# Editing a minibinder against a DUF2507 domain-containing protein

The binder covered a surface of helices, loops and an exposed strand on the DUF2507 domain-containing protein of Bacillus thermotolerans. Aromatic side chains lined the helical part, with charged residues at either end. The starting minibinder, 72 residues long, laid its β-sheet across this surface. All structures and binding outcomes described here came from computation rather than experiment.

Target sequence: MIVTNQLEHQTKEEKSLMVPIFGYELIRDTLLTDILGKETSFILYWAGKSLARKFPCSTDEDLCSFFEEAGWGALRLLKEDKREKVFELTGPLIKRRLSIKENSAFTLESGFLAEQLTTQSHKEAEAVVETAKRAEDTVTITVKWT

Starting binder: EFKLDFEQKPISKEELEEIKKELGEPTRVFEINDELAGEATLYIWDLKEDNILIIVVEKENGDLTMVSLRVN

Backbone model:
């Protein structure tokens, strides 16, 4: 049996490009905020929706894979019913972002998820992000259909 | 015309109505709820024919900020 191309990046571990986390944070947290200014978090919600339209995800597995590859953290579906999906976002990058006192909103990620679910369901969805009091460095993103 | 414009400024409710009069209804309207960023309504005009993007952020307290970007 031939191993599918889905595993190719895993079997070529030396070929994965790595960057220092400081370089990632300079762009994502410092430079982007400086350019977009006071309304950065709200602009990023729109930008996340725009990004979702460029990178459609058909399944929850696709969503989780995109988050991993984009360096957005480990995404996991906790709960699903006909009104909402509840996602958990964790990992070293999330822990680090939550430890930064200034401007740790997750509106890029939540806007992306909301638009993906809107596209998948053909019903408008919006996201609610909860980050308060996470002893385990966890973010909860609830996507609700309206 | 070679013009890269990124502008962000507070506006009044009257100015928002003028935007709607000139540009029509928003292309999309989003409601955002984030524990750190707060709550807002985003009115989006994505004017692809003109390469203009306008976002109006309406905060819970009624504050309005217009963000505009021309892309060339």
């Amino acid at each position: 049996m031939i191993v599918t191309n889905q595993l190719e990046h895993q079997t070529k571990e030396e070929k994965s490009l790595m960057v220092p986390i400081f370089g990632y944070e300079l762009i994502r947290d410092t430079l982007l905020t400086d350019i977009l200014g006071k309304e950065t978090s709200f602009i990023l919600y729109w930008a996340g929706k725009s990004l979702a339209r460029k990178f459609p995800c058909s399944t929850d597995e696709d969503l989780c894979s995109f988050f991993e590859e984009a360096g957005w953290g480990a995404l996991r579906l906790l709960k699903e019913d006909k009104r909402e999906k509840v996602f958990e976002l964790t990992g070293p990058l999330i822990k680090r972002r939550l430890s930064i006192k200034e401007n740790s909103a997750f509106t890029l990620e939540s806007g992306f998820l909301a638009e993906q679910l809107t596209t998948q369901s053909h019903k408008e969805a919006e996201a609610v992000v909860e980050t308060a009091k996470r002893a385990e460095d966890t973010v909860t993103i609830t996507v609700k259909w309206t | 015309e070679f013009k890269l414009d990124f502008e962000q400024k507070p506006i009044s409710k009257e100015e928002l109505e003028e935007i709607k009069k000139e540009l029509g209804e928003p292309t999309r309207v989003f409601e955002i709820n984030d524990e750190l960023a707060g709550e807002a309504t985003l009115y989006i005009w994505d004017l692809k024919e003109d390469n203009i993007l306008i976002i109006v952020v309406e905060k819970e307290n009624g504050d309005l900020t217009m963000v505009s970007l021309r892309v060339n």

## E39K+K59H+L69F

E39K+K59H+L69F, in binder strands 3 to 5, gave a better predicted binder than the start and was carried forward. H59 replaced lysine's salt bridge to target E39 with a hydrogen bond and still touched target F42. F69 reached target L36, where leucine had made no steady contact, while binder position 39 remained peripheral. The added hydrophobic contact may have helped, although no edit was tested alone.

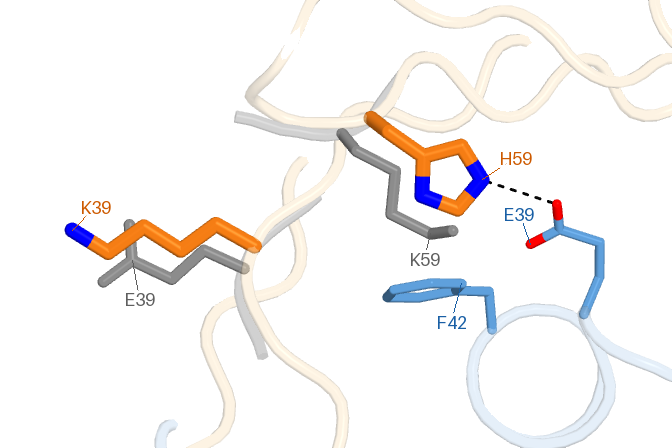
K59H and E39K near target E39 and F42, with old side chains gray, new ones orange and target residues blue. In every panel, a dashed line is a polar contact in that particular model; the discussion ignores those that don't recur across predictions.

## F6R+I32T+V67I

F6R+I32T+V67I was far inferior by the score to the best design so far. R6, in strand 1, gained a hydrogen bond to the target I35 backbone, and I67 kept valine's partners. In strand 2, the smaller, polar T32 lost target T107 and may have suited target F42 and Y45 less well. Binder Q8 and E35 also lost hydrogen bonds.

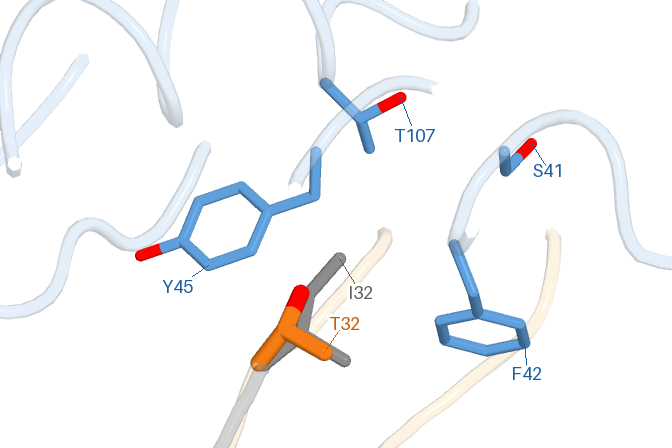
I32T with target S41, F42, Y45 and T107.

## Q8R+D34W+V57K

Q8R+D34W+V57K made a much poorer predicted binder. It could not be placed reliably on the target, so its contacts were unknown. Previously, Q8 had bonded to the target L36 backbone, D34 had touched target T107 and V129, and V57 had rested against target E39 and F42. The larger replacements may not have fitted.

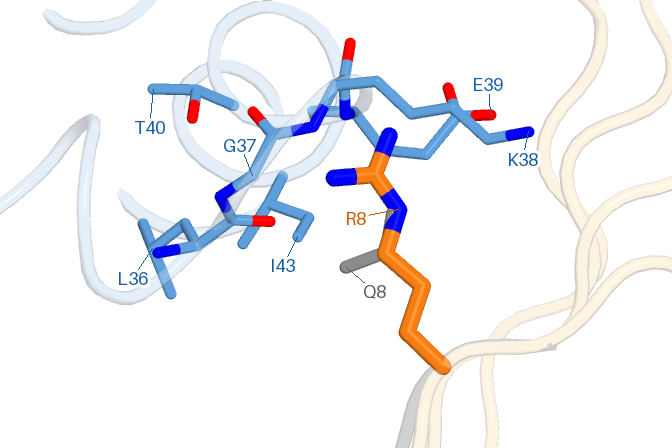
Q8R, laid onto the earlier design's pose, near target L36, E39 and I43.

## F6K+I55F

F6K+I55F was superior by the score and became the best design so far. K6 kept contact with target L36 and added a hydrogen bond to the target I35 backbone. In strand 4, F55 spanned target I43 and W46, whereas isoleucine had reached only W46, so the ring plausibly filled this hydrophobic patch better. Binder D34 gained a bond to the target F106 backbone, although Q8 lost its contacts.

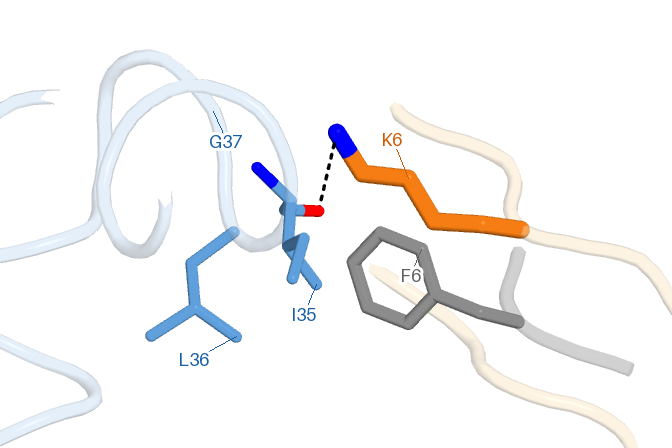
F6K with target I35, L36 and G37.

## I32V+N33E+L36N

I32V+N33E+L36N left predicted binding about unchanged and was not adopted. V32 still met target F42 and Y45, and E33 preserved backbone pairing with target V129. In the following loop, N36 traded leucine's broader packing for hydrogen bonds to target T131 and the S104 backbone, perhaps a roughly even exchange.

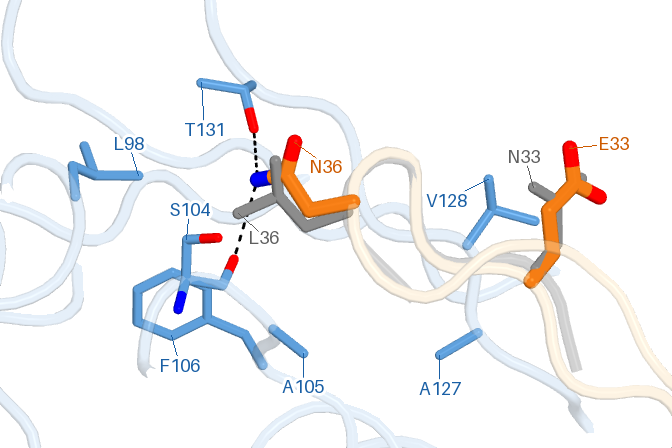
L36N and N33E near target S104, V128 and T131.

## N33T+L36N

The N33T+L36N mutant was a poorer predicted binder than the best design so far. T33 retained asparagine's contacts with target V128 and V129, and N36 behaved as in the preceding mutant. The contacts did not explain why the two fared differently.

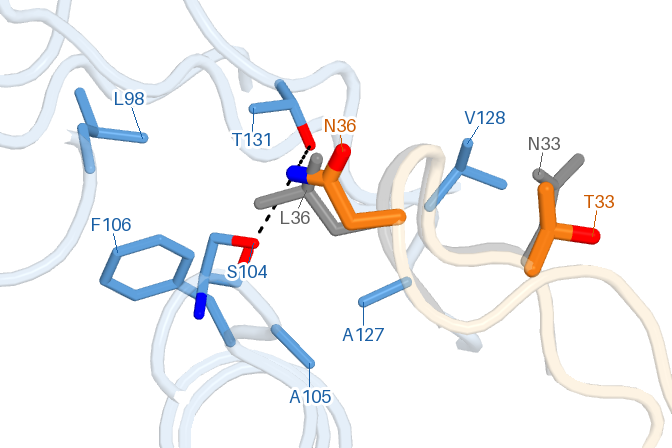
L36N and N33T near target S104, V128 and T131.

## R28E+F30H+L36N

R28E+F30H+L36N proved a better predicted binder, and all three edits were kept. In strand 2, R28 had sat near the like charges of target K49 and R53; E28 instead formed a salt bridge with R53 and a hydrogen bond to target W46. H30 retained target Y45 and K49 but lost W46, and N36 again bonded to the target S104 backbone. Since L36N had accompanied no gain before, charge reversal was a plausible, though unisolated, cause.

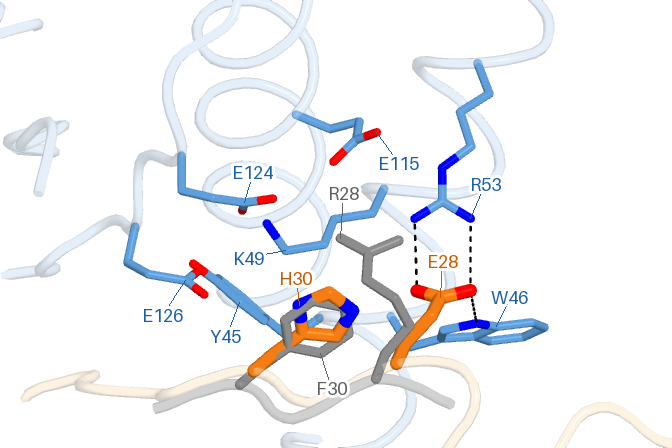
F30H and R28E near target Y45, W46, K49 and R53.

## E31F+A37L+A40E

By the score, E31F+A37L+A40E was greatly inferior. No dependable binding arrangement emerged. Binder E31 had been peripheral, but both strand 3 alanines had lain against target F42, where added bulk or charge may have been hard to accommodate.

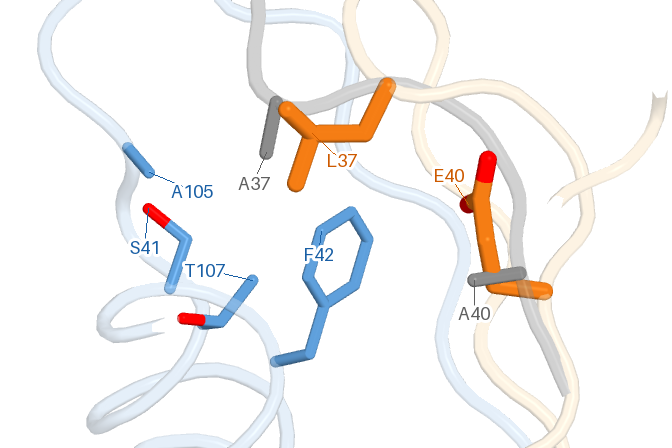
A37L and A40E near target S41, F42, A105 and T107.

## K6R+E31G+D34K

K6R+E31G+D34K yielded a far poorer predicted binder. R6 lost target L36, while G31 stayed peripheral. K34 bonded to target S41 but gave up aspartate's bond to the target F106 backbone and its contacts with A105 and V129. Binder residues 33 and 35 no longer paired with target V129, suggesting that the strand junction had opened.

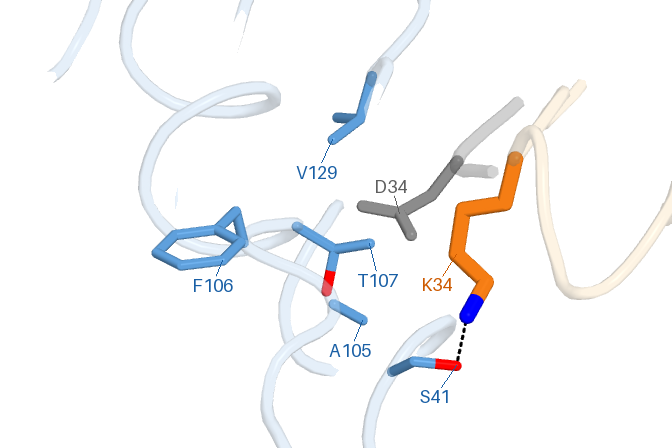
D34K with target S41, F106, T107 and V129.

## I32W+H59Y

I32W+H59Y was also far inferior by the score. Y59 reproduced histidine's contacts, and W32 added target T107 to F42 and Y45. However, binder N33 lost its pairing with target V129, possibly because the bulky indole pushed strand 2 away. New hydrogen bonds from binder Q8 and H30 evidently did not compensate.

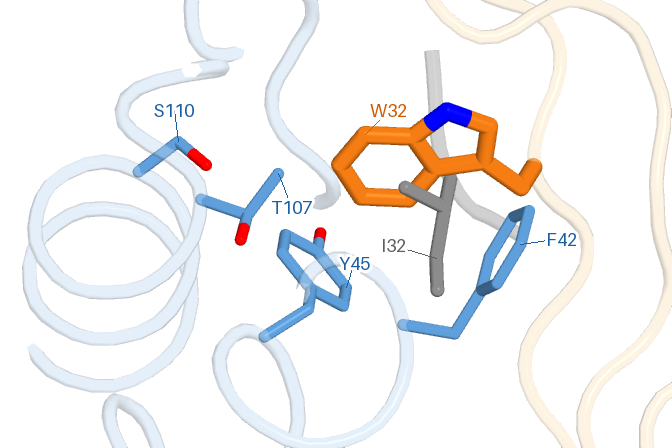
I32W with target F42, Y45, T107 and S110.

## E28A+E35D+F55W

E28A+E35D+F55W was a poorer predicted binder. The shorter loop residue D35 kept glutamate's bonds to target V129 and T131, and W55 still covered target I43 and W46. A28 made no steady contact, so losing the bonds to target R53 and W46 was the most evident cost.

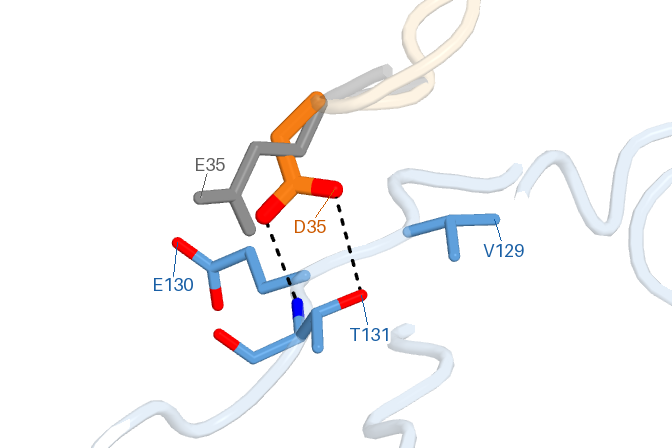
E35D with target V129, E130 and T131.

## K6L+E28K+H30Y

K6L+E28K+H30Y gave a much poorer predicted binder. It sat differently on the target, with Y30 moving from target Y45 and K49 to F42 and W46. L6 could not supply lysine's side-chain hydrogen bonds, and K28 lost the salt bridge to target R53. Restoring positive charge there may have disfavored the earlier arrangement.

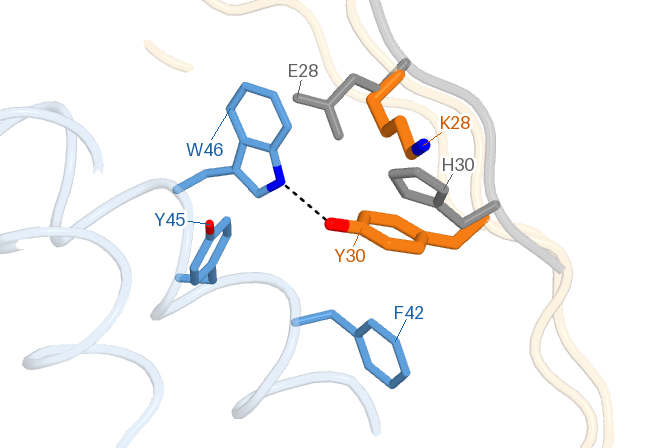
H30Y and E28K near target F42, Y45 and W46, with the old binder laid onto the new pose.

## E35A+L42F

The score placed E35A+L42F far below the best design so far. A35 kept its pairing with target V129 but lost glutamate's hydrogen bonds to target T131. In strand 3, binder F42 pressed against target F42, I43 and W46, where leucine had made little contact. Binder K6, E28 and N36 also lost hydrogen bonds, perhaps because the ring crowded the interface.

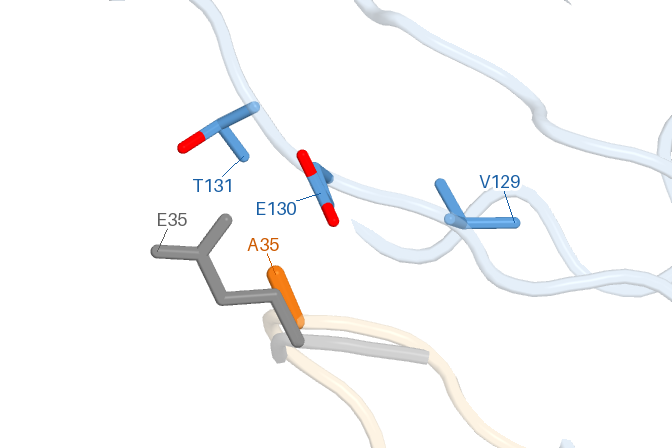
E35A with target V129, E130 and T131.

## N33K+K39V+V67L

N33K+K39V+V67L was a far poorer predicted binder. K33 still paired with target V129, V39 remained marginal, and L67, in strand 5, kept target E39 and I43. Binder E35 lost touch with target E130, but such modest changes did not account for the decline.

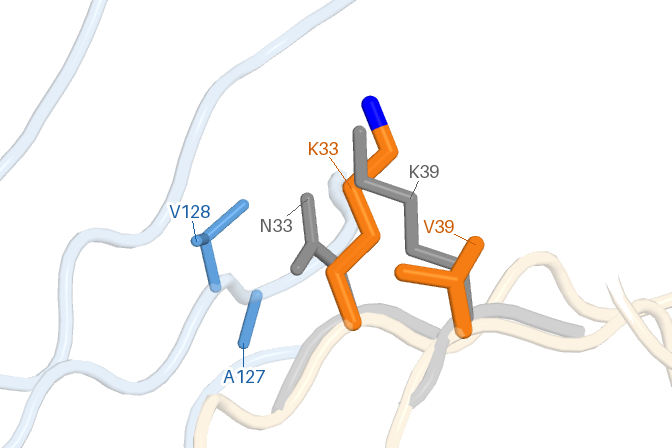
N33K and K39V, with target A127 and V128.

## K6R+A37G

K6R+A37G was greatly inferior by the score. R6 bonded to the backbone of target D34 and I35 but abandoned target L36. Without alanine's methyl group, G37 scarcely reached target F42, and its flexibility may have loosened the adjoining loop, where binder E35 lost a bond to target T131.

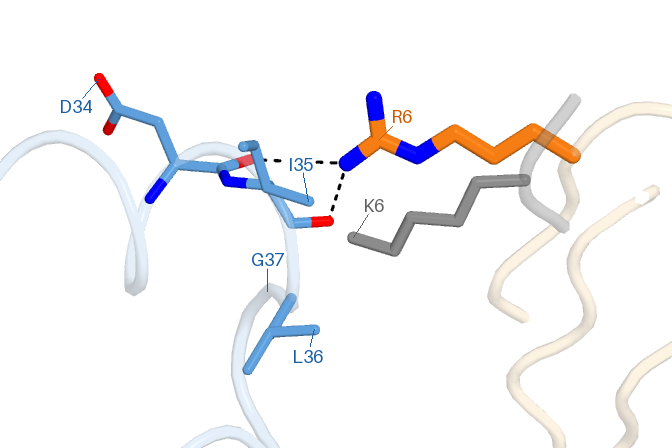
K6R with target D34, I35, L36 and G37.

## H30Y+E31I+N33V

H30Y+E31I+N33V was about level by the score and was not retained. Y30 kept target Y45 and K49 and added a hydrogen bond to target R53. I31 stayed peripheral, and V33 maintained the strand pairing. Tyrosine at position 30 was therefore tolerated here, with binder K6 and E28 intact.

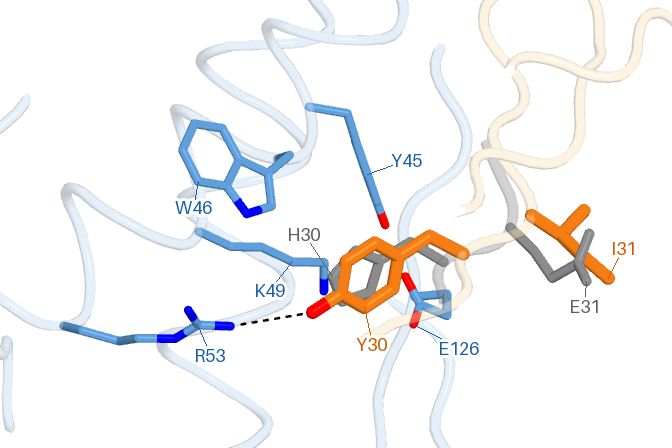
H30Y and E31I near target Y45, K49, R53 and E126.

## E28H+N33D+N36D

E28H+N33D+N36D produced a much poorer predicted binder. H28 lost glutamate's bonds to target R53 and W46, while D33 preserved the strand pairing. D36 lost the bond to the target S104 backbone, plausibly because aspartate lacks asparagine's amide donor.

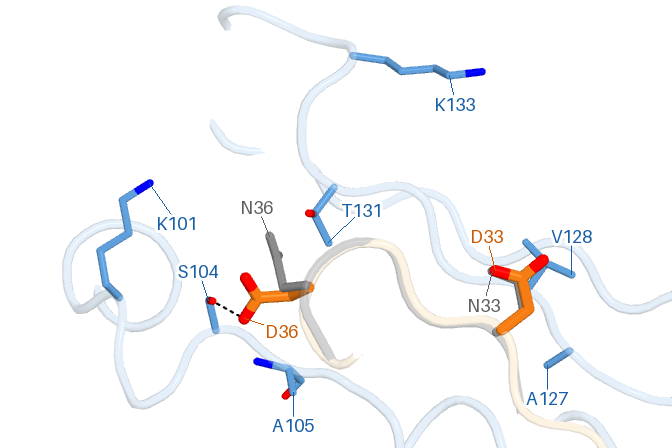
N36D and N33D near target S104, V128 and T131.

## I32P+F69I

I32P+F69I was far inferior by the score. The binder shifted, P32 lost its packing against target F42 and Y45, and I69 met target I35 instead of L36. Proline lacks a backbone NH and distorts strands, which may explain why binder N33 no longer paired with target V129.

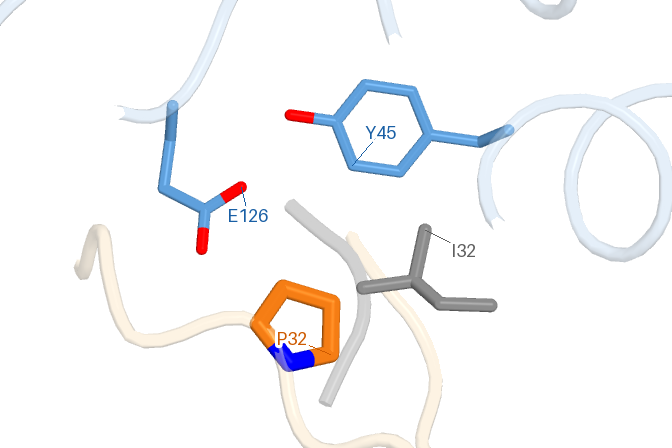
I32P near target Y45 and E126, with the old binder laid onto the new pose.

## The final design and the target's preferences

The best design overall combined F6K+R28E+F30H+L36N+E39K+I55F+K59H+L69F. It was a far better predicted binder than the start, with a confidently modelled interface.

Final binder: EFKLDKEQKPISKEELEEIKKELGEPTEVHEINDENAGKATLYIWDLKEDNILIFVVEHENGDLTMVSFRVN

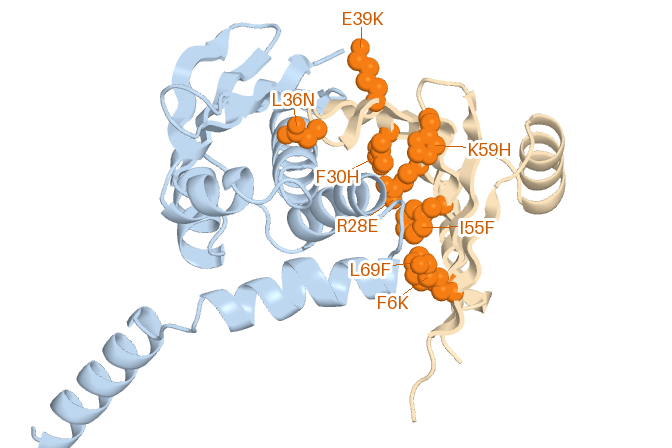
The final complex, with the target pale blue, the binder pale orange and side chains that differ from the start as orange spheres.

Because edits came in groups, individual preferences remained inferences. The predictions favored closely fitted hydrophobic cover of target F42, I43, Y45 and W46: isoleucine or valine at binder position 32, alanines at 37 and 40, and phenylalanine at 55, supported by I44, L53, V57 and V67. Binder F69 covered target L36, and histidine or tyrosine at 30 suited target Y45 and K49.

They also favored backbone pairing of binder residues 33 and 35 with target V129, flanked by D34, E35 and N36 bonding to target F106, T131 and S104, respectively. Elsewhere, they favored an acid at binder 28 facing target R53, lysine at 6 against the target I35 and L36 backbone, and hydrogen-bonding side chains at 59 and 65 beside target E39.

The changes to avoid, on these predictions, were removing the acid at binder position 28, placing arginine at 6, adding bulk at 34, 37, 40 or 42, and introducing residues such as tryptophan or proline at 32, which accompanied loss of strand pairing.